Researcher: The target is the UPF0250 protein HKO88_09215 from a Xanthomonadales bacterium, and the binder is a nanobody. How does the starting design sit?

Target sequence: MASVNPPKNTQNEQETLFEFPCKFPVKAMGRDEKSLEALVTGIVLRHAELWMDEPVTTIPSSSGTYLSVTVTIEATSKPQLDRIYQDLTDCEQVLIAL

Starting nanobody: EVQLQASGGGLVQAGGSLRLSCAASRSLSSIIRMGWYRQAPGKQRELVASILVFGGTSYPDSVKGRFAISRDNAENTVYLQMNSLKPEDTAVYYCNTEDGGTKDFWGQGTQVTVSS

Here is the predicted structure of the unmutated complex.
């Protein structure tokens, strides 16, 4: 069996009119912990720059039990976004990345 | 500004399936994120599925493996396939968009009722 390369998000995927670079609000939801905003921010900014120095925001989630952290970035490619979302998904404190 | 029209709800027995639709007034290729939320009586609205303009999808554990979000750019429509439905899934389902601004745009809800 030939080695399988993981599919990249650019491979035969749905069409989009979005062009990079673009403004992209990365969101992560997690439990109401003191470190959540810093943890999410650190993960995201490992791979990206803030869009025009927009502040990171944290608000209560619609369920009221969690926090929603938004880090608005200059997204430069689909693989960059994939790496960000993978790292967020791997983080125990992040329940949902969206 | 985006107008959204959600449809496809109804009454279904536990273990059954439904497919919800959310038609958008603007090309899906220009919308960063679309999602489905639900709200049961006396509860706060909660996310059940999200799809990014570049194809990535996200689900909370409560529906993962049972629900699938997808999009059809030709029809400007996002779908929620709901399988293995449980009475706990009974709620009004809403679709929304986020287009990079500070406000979400929401459709009217569609009722899903799962009988035991």
């Amino acid at each position: 069996m030939a080695s399988v390369n993981p599919p990249k998000n650019t491979q035969n995927e749905q069409e989009t009119l979005f062009e990079f670079p673009c403004k992209f609000p990365v969101k992560a939801m997690g439990r109401d912990e003191k470190s959540l905003e810093a943890l999410v921010t650190g993960i995201v900014l490992r791979h990206a720059e803030l869009w025009m120095d927009e502040p990171v925001t944290t608000i209560p989630s619609s369920s009221g039990t969690y926090l929603s952290v938004t880090v608005t970035i200059e997204a430069t490619s689909k693989p960059q976004l994939d790496r960000i979302y993978q790292d967020l998904t791997d983080c125990e404190q992040v329940l949902i990345a969206l | 500004e985006v107008q959204l029209q959600a449809s496809g709800g109804g009454l279904v027995q536990a273990g059954g399936s439904l497919r919800l639709s959310c038609a958008a007034s603007r090309s899906l290729s220009s919308i960063i994120r679309m999602g489905w939320y639900r709200q049961a009586p006396g509860k706060q609205r909660e996310l059940v599925a999200s799809i990014l303009v570049f194809g990535g999808t996200s689900y909370p554990d409560s529906v993962k493996g049972r629900f699938a979000i997808s999009r059809d750019n030709a029809e400007n429509t996002v779908y929620l396939q709901m399988n293995s439905l449980k009475p706990e899934d009974t709620a009004v389902y809403y679709c929304n968009t986020e287009d990079g601004g500070t406000k979400d745009f929401w459709g009217q809800g569609t009722q899903v009722t799962v009988s035991s």

Modeller: All structures and outcomes here are computed, so each verdict is a prediction and not a measurement. Numbering is sequential along each chain, with no antibody scheme.

In CDR2, the binder's F54 rests among target residues including F18, F24, K78 and L81, while L52 meets target F24 and Y85. In CDR1, S29 lies along the target loop at T16 and L17, and R33 sits against target L98. Framework L47 covers target I96 and L98, and E98 in CDR3 forms a salt bridge with target K27.

Researcher: Is S29P favourable or unfavourable for binding?

Modeller: Neither; it is predicted to be neutral. Proline in this CDR1 position still touches target L17 but gives up serine's hydrogen bonds to the T16 and L17 backbone, suggesting that they contribute little. The starting design remains the reference, the best so far against which each mutant is compared.

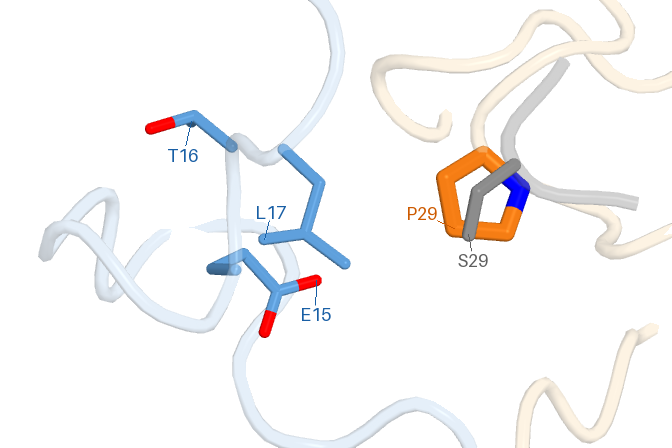
S29P beside target E15, T16 and L17, with the old side chain gray, the new one orange and target residues blue. Dashes in these pictures mark polar contacts in a single prediction; the text goes by what most predictions agree on, which may be fewer bonds.

Researcher: Does the mutant with G56W and G101D gain or lose affinity?

Modeller: It gains a great deal of predicted affinity. Neither glycine has a steady target contact. W56 in CDR2 now lies against the target's helical Y85 and Q86, and D101 in CDR3 forms a salt bridge with target K23. The pose shifts too: the binder's L52 reaches target L98 and F54 reaches D82 and Y85, while I32 leaves target F18. A broad ring on the helix and an acid beside a lysine both make chemical sense, but their shares of the gain cannot be separated. This becomes the reference.

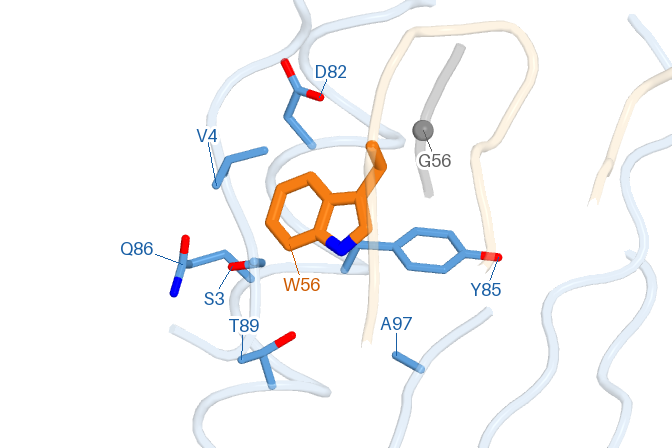
G56W with nearby target residues, including D82, Y85, Q86 and T89.

Researcher: Does L52F strengthen the binder's hold?

Modeller: No, predicted binding gets far weaker. The CDR2 leucine fits against target Y85 and L98, whereas the phenylalanine mutant cannot be placed with confidence. The ring may be too bulky, though there are no reliable contacts to confirm that. Leucine stays.

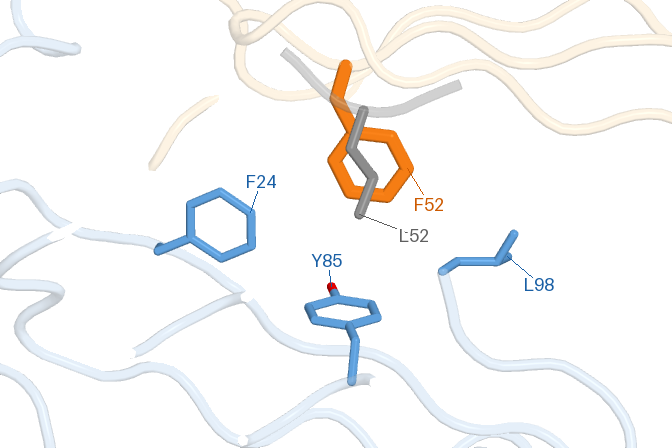
L52F with target F24, Y85 and L98.

Researcher: Is S50Q favourable or unfavourable?

Modeller: It looks neutral in the prediction. The CDR2 serine only grazes target L98, and the longer glutamine packs against it. However, the pose moves and framework Q44 loses target S63, so the changes may offset each other. The reference stands.

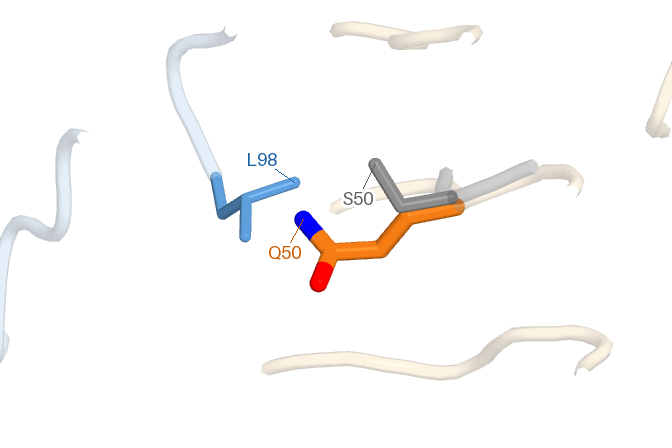
S50Q beside target L98.

Researcher: Does the I31F mutant gain or lose affinity?

Modeller: It gains predicted affinity and becomes the reference. Neither isoleucine nor phenylalanine at this CDR1 position touches the target consistently, so the contacts do not explain the gain. An effect on the loop's shape is only a guess.

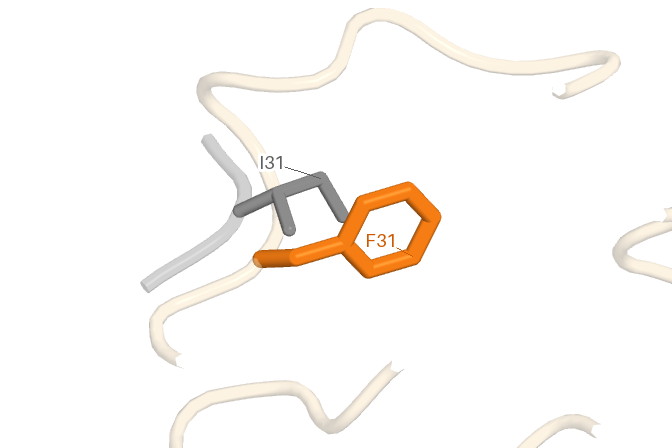
I31F, with no target residue close enough to be drawn.

Researcher: Do G100N and D101S together strengthen the hold?

Modeller: No, modelled binding stays roughly where it is. In CDR3, G100 brushes target K23 and P25, while asparagine rests on target F18. Serine at 101 gives up the salt bridge and only skims K23. The new packing may compensate, or the bridge may matter little. Neither edit is kept.

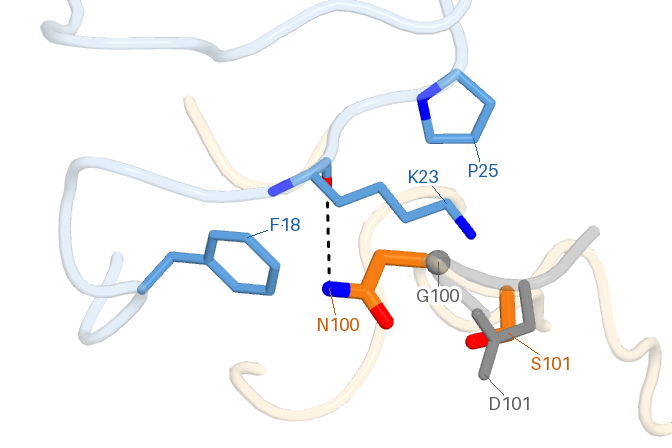
G100N and D101S with target F18, K23 and P25.

Researcher: How does F54M come out, favourable or unfavourable?

Modeller: It is predicted to be unfavourable. Methionine retains target K78, L81 and Y85 but loses the ring's contacts with F18, F24 and D82. The binder's D101 also loses its bridge to target K23. A flexible, narrow chain probably fills this aromatic-lined site less well than a flat ring, so F54 stays.

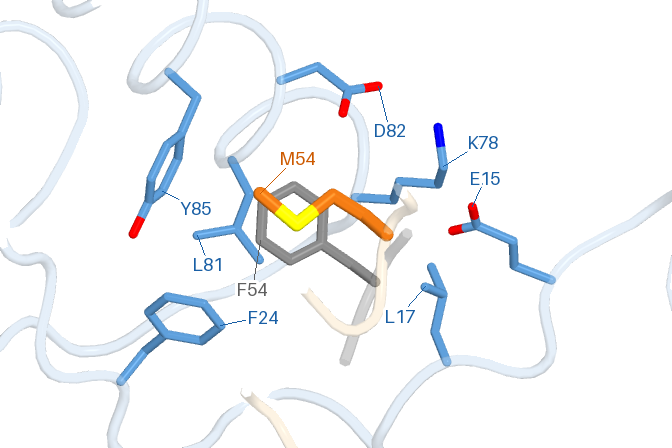
F54M among target residues including F24, K78, L81, D82 and Y85.

Researcher: Does Y59R gain or lose affinity?

Modeller: Neither; computed affinity is about the same. This CDR2 tyrosine has no steady contact, and arginine just reaches target I96, which offers its charge no partner. The reference is unchanged.

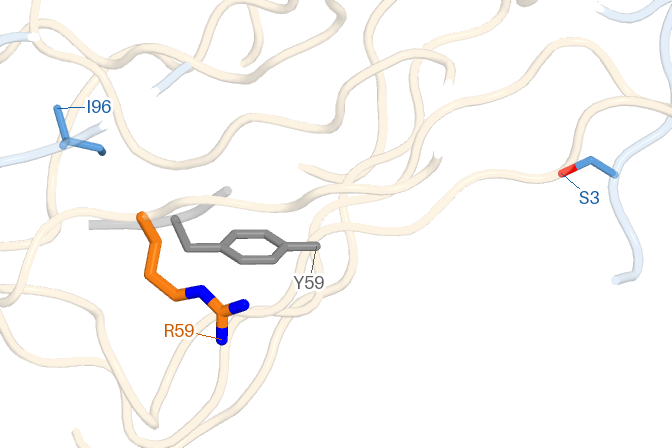
Y59R with target S3 and I96.

Researcher: Does G55T strengthen the hold?

Modeller: No, binding is expected to weaken. The CDR2 glycine has no steady contact. Threonine brushes target K78, but the neighbouring binder residue F54 loses target D82. Glycine may allow a backbone turn that seats F54 and that a branched residue resists. G55 stays.

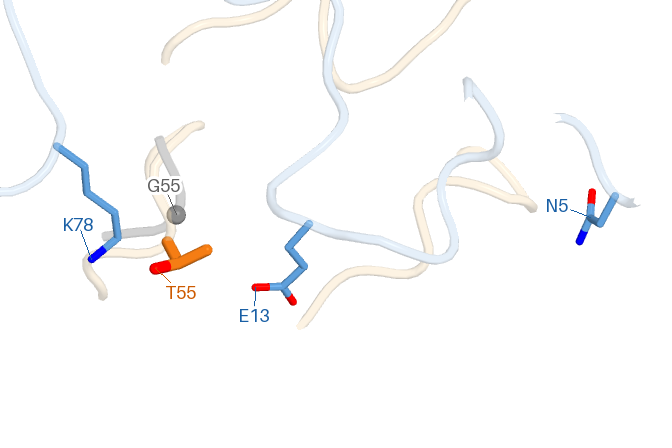
G55T with target N5, E13 and K78.

Researcher: Is T102R favourable or unfavourable?

Modeller: Neither, by the prediction. Arginine keeps this CDR3 position's packing on target P25 and adds a hydrogen bond to the target's T57. An exposed bond competes with water, which may be why it earns so little. The edit is not carried forward.

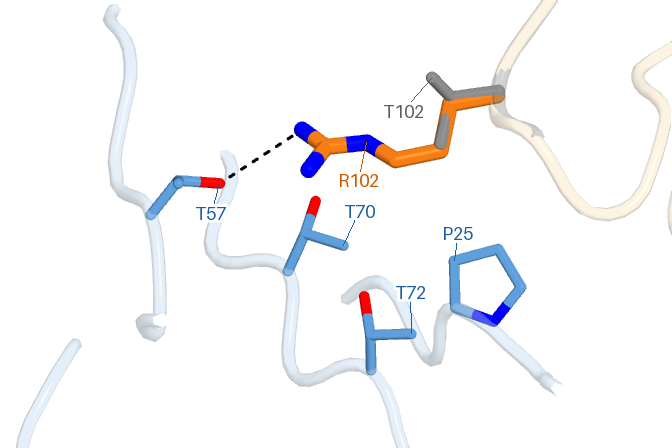
T102R with target P25, T57, T70 and T72, the old binder laid onto the new pose.

Researcher: Does G100A gain or lose affinity?

Modeller: It gains affinity in the model. Glycine's light touch on target K23 and P25 becomes real packing against K23. The methyl group may suit the lysine's hydrocarbon stem, and it may also steady CDR3. The earlier asparagine came paired with D101S, so it gives no clean comparison. This mutant is the new reference.

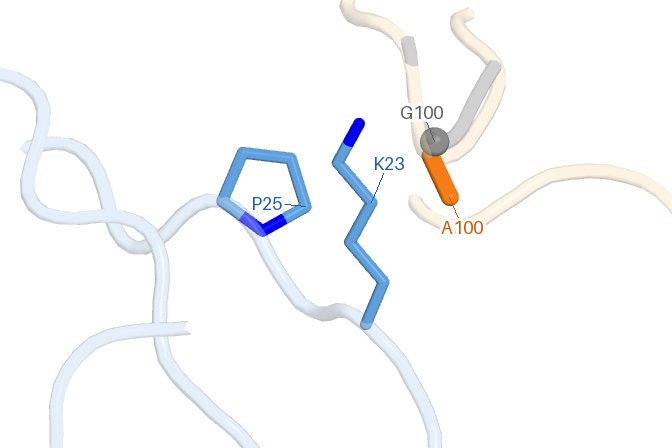
G100A beside target K23 and P25.

Researcher: Does S27D strengthen the hold?

Modeller: No, predicted binding hardly moves. The CDR1 serine has no steady contact, while aspartate lies against target E15. That brings negative charges together, perhaps cancelling any benefit from the contact. Serine stays.

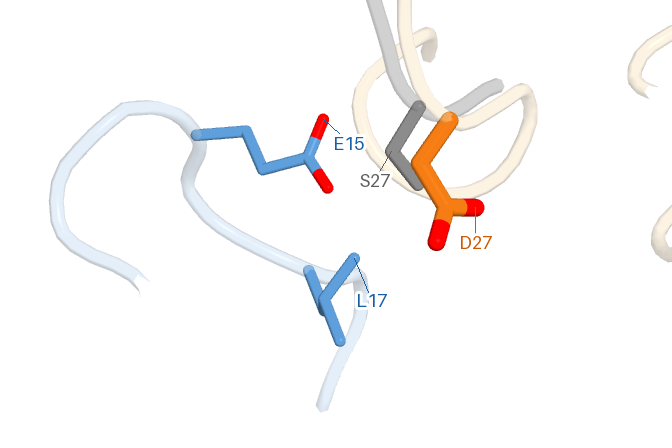
S27D with target E15 and L17.

Researcher: Is L52K favourable or unfavourable?

Modeller: It is strongly unfavourable in the prediction. Like leucine, lysine contacts target Y85 and L98, and it adds a hydrogen bond to the backbone of target A97. The binder's R33, meanwhile, stops packing against target K27. Burying a charge among hydrophobic groups probably costs more than the bond repays. With the phenylalanine result, this suggests a site selective for both shape and nonpolar character. L52 stays.

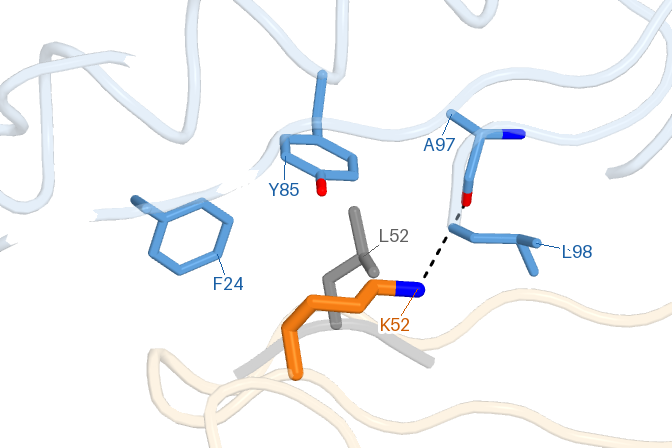
L52K with target F24, Y85, A97 and L98.

Researcher: Does Y59P gain or lose affinity?

Modeller: Neither; expected affinity is essentially unchanged. In the current reference the tyrosine grazes target I96, and proline loses even that, apparently at little cost. The reference stands.

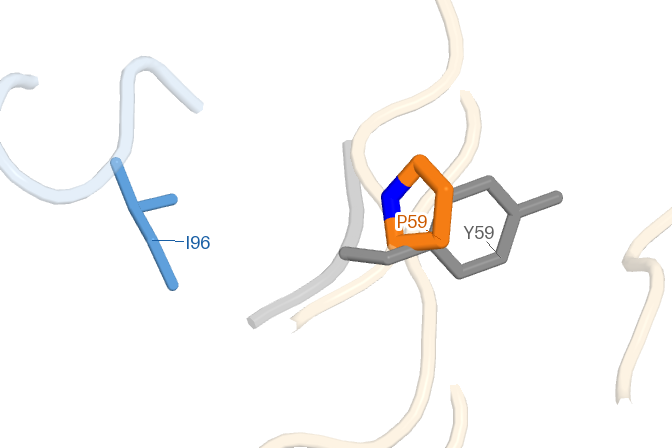
Y59P near target I96.

Researcher: Does L52F strengthen the hold now that the reference carries I31F and G100A?

Modeller: No, modelled binding is again far weaker. Leucine's packing on target Y85 and L98 gives way to a complex with no trustworthy arrangement. The intervening edits do not make the ring acceptable, and it is dropped.

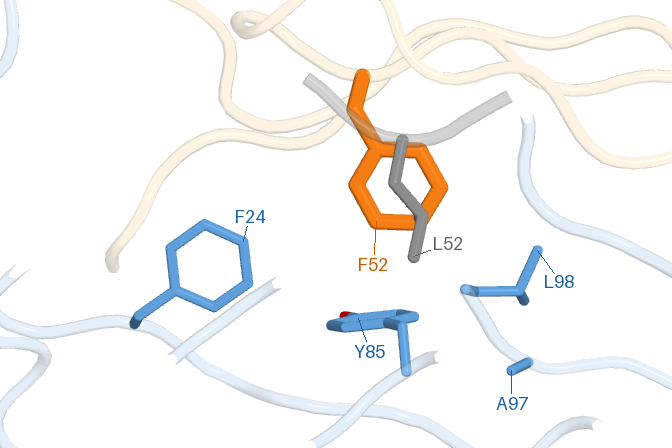
L52F with target F24, Y85, A97 and L98.

Researcher: Is S58H favourable or unfavourable?

Modeller: The prediction is unfavourable. The CDR2 serine touches target I96 and hydrogen-bonds to the backbone of A97. Histidine keeps the I96 contact but loses the bond, and framework Q44 comes off target S63. A small hydroxyl seems to suit this strand better than a ring, so S58 stays.

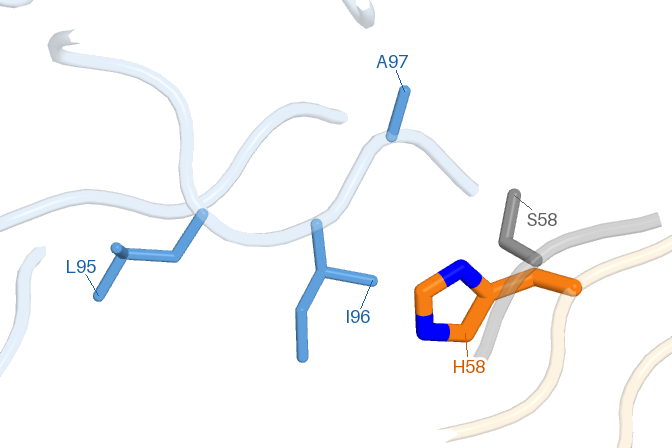
S58H beside target L95, I96 and A97.

Researcher: Does the mutant with S29V and R33M gain or lose affinity?

Modeller: It loses predicted affinity. In CDR1, valine trades serine's faint contacts with target T16 and F18 for packing on L17. R33 hydrogen-bonds to the backbone of target P25 and L98 and packs against K27 and L98, despite sharing K27's charge. Methionine holds none of these contacts. Losing arginine is the likelier cause, given that S29P looks neutral, but neither edit is isolated. Both are dropped.

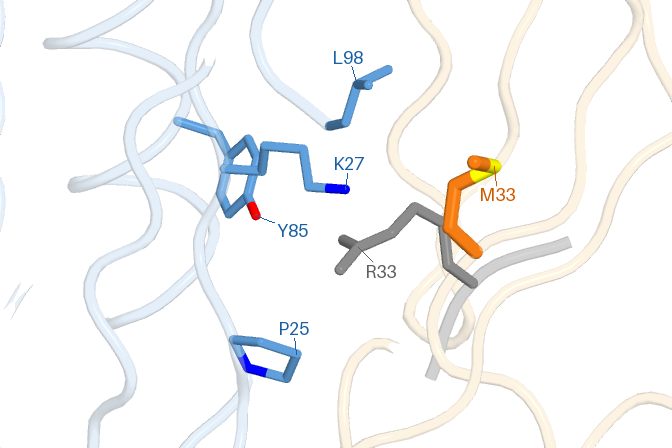
R33M with target P25, K27, Y85 and L98.

Researcher: Do Y59L and T102D strengthen the hold?

Modeller: No, computed binding stays about level. Leucine skims target I96 just as tyrosine does. Aspartate loosens threonine's packing on target P25 and comes near K27 without forming a salt bridge. Both positions again look tolerant, and the reference stands.

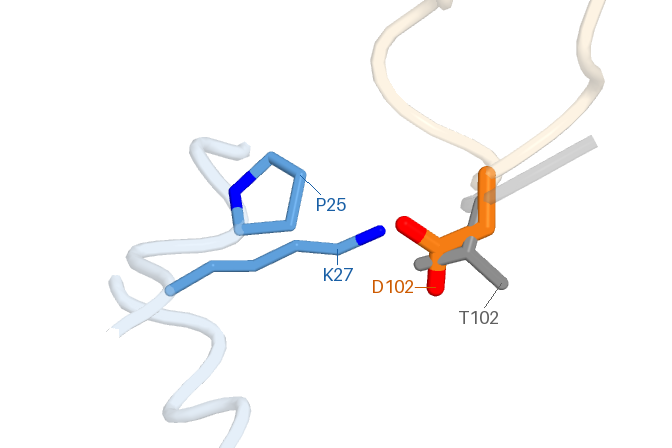
T102D with target P25 and K27.

Researcher: Which design is best overall?

Modeller: The one carrying I31F, G56W, G100A and G101D. Its predicted binding is far better than the starting design's, and its interface is modelled with confidence.

Final nanobody: EVQLQASGGGLVQAGGSLRLSCAASRSLSSFIRMGWYRQAPGKQRELVASILVFGWTSYPDSVKGRFAISRDNAENTVYLQMNSLKPEDTAVYYCNTEDADTKDFWGQGTQVTVSS

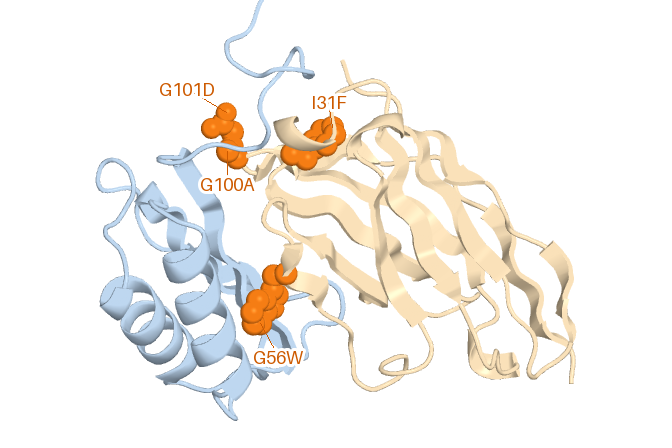
The whole final complex, with the target pale blue, the binder pale orange and side chains that differ from the start as orange spheres.

Researcher: What does this target want from a binder?

Modeller: The predictions favour a closely fitted, hydrophobic CDR2: leucine at 52 against target Y85 and L98, phenylalanine at 54 between target F24 and the helix, and glycine at 55. Tryptophan at 56 covers target Y85 and Q86, though its benefit is seen only together with D101.

Along the target's strands, they favour hydrogen bonds to the backbone from the binder's S58 and probably R33. In CDR3, a small alanine at 100 suits target K23, while the acids E98 and D101 pair with target K27 and K23, their individual worth unresolved. Phenylalanine at 31 is favoured without a clear contact to explain it.

The predictions argue against a ring or a positive charge at 52, methionine at 54, threonine at 55 and histidine at 58. Binder positions 27, 50, 59 and 102 tolerate the substitutions tried, as does 29 with proline, but extra contacts at these sites bring no predicted gain.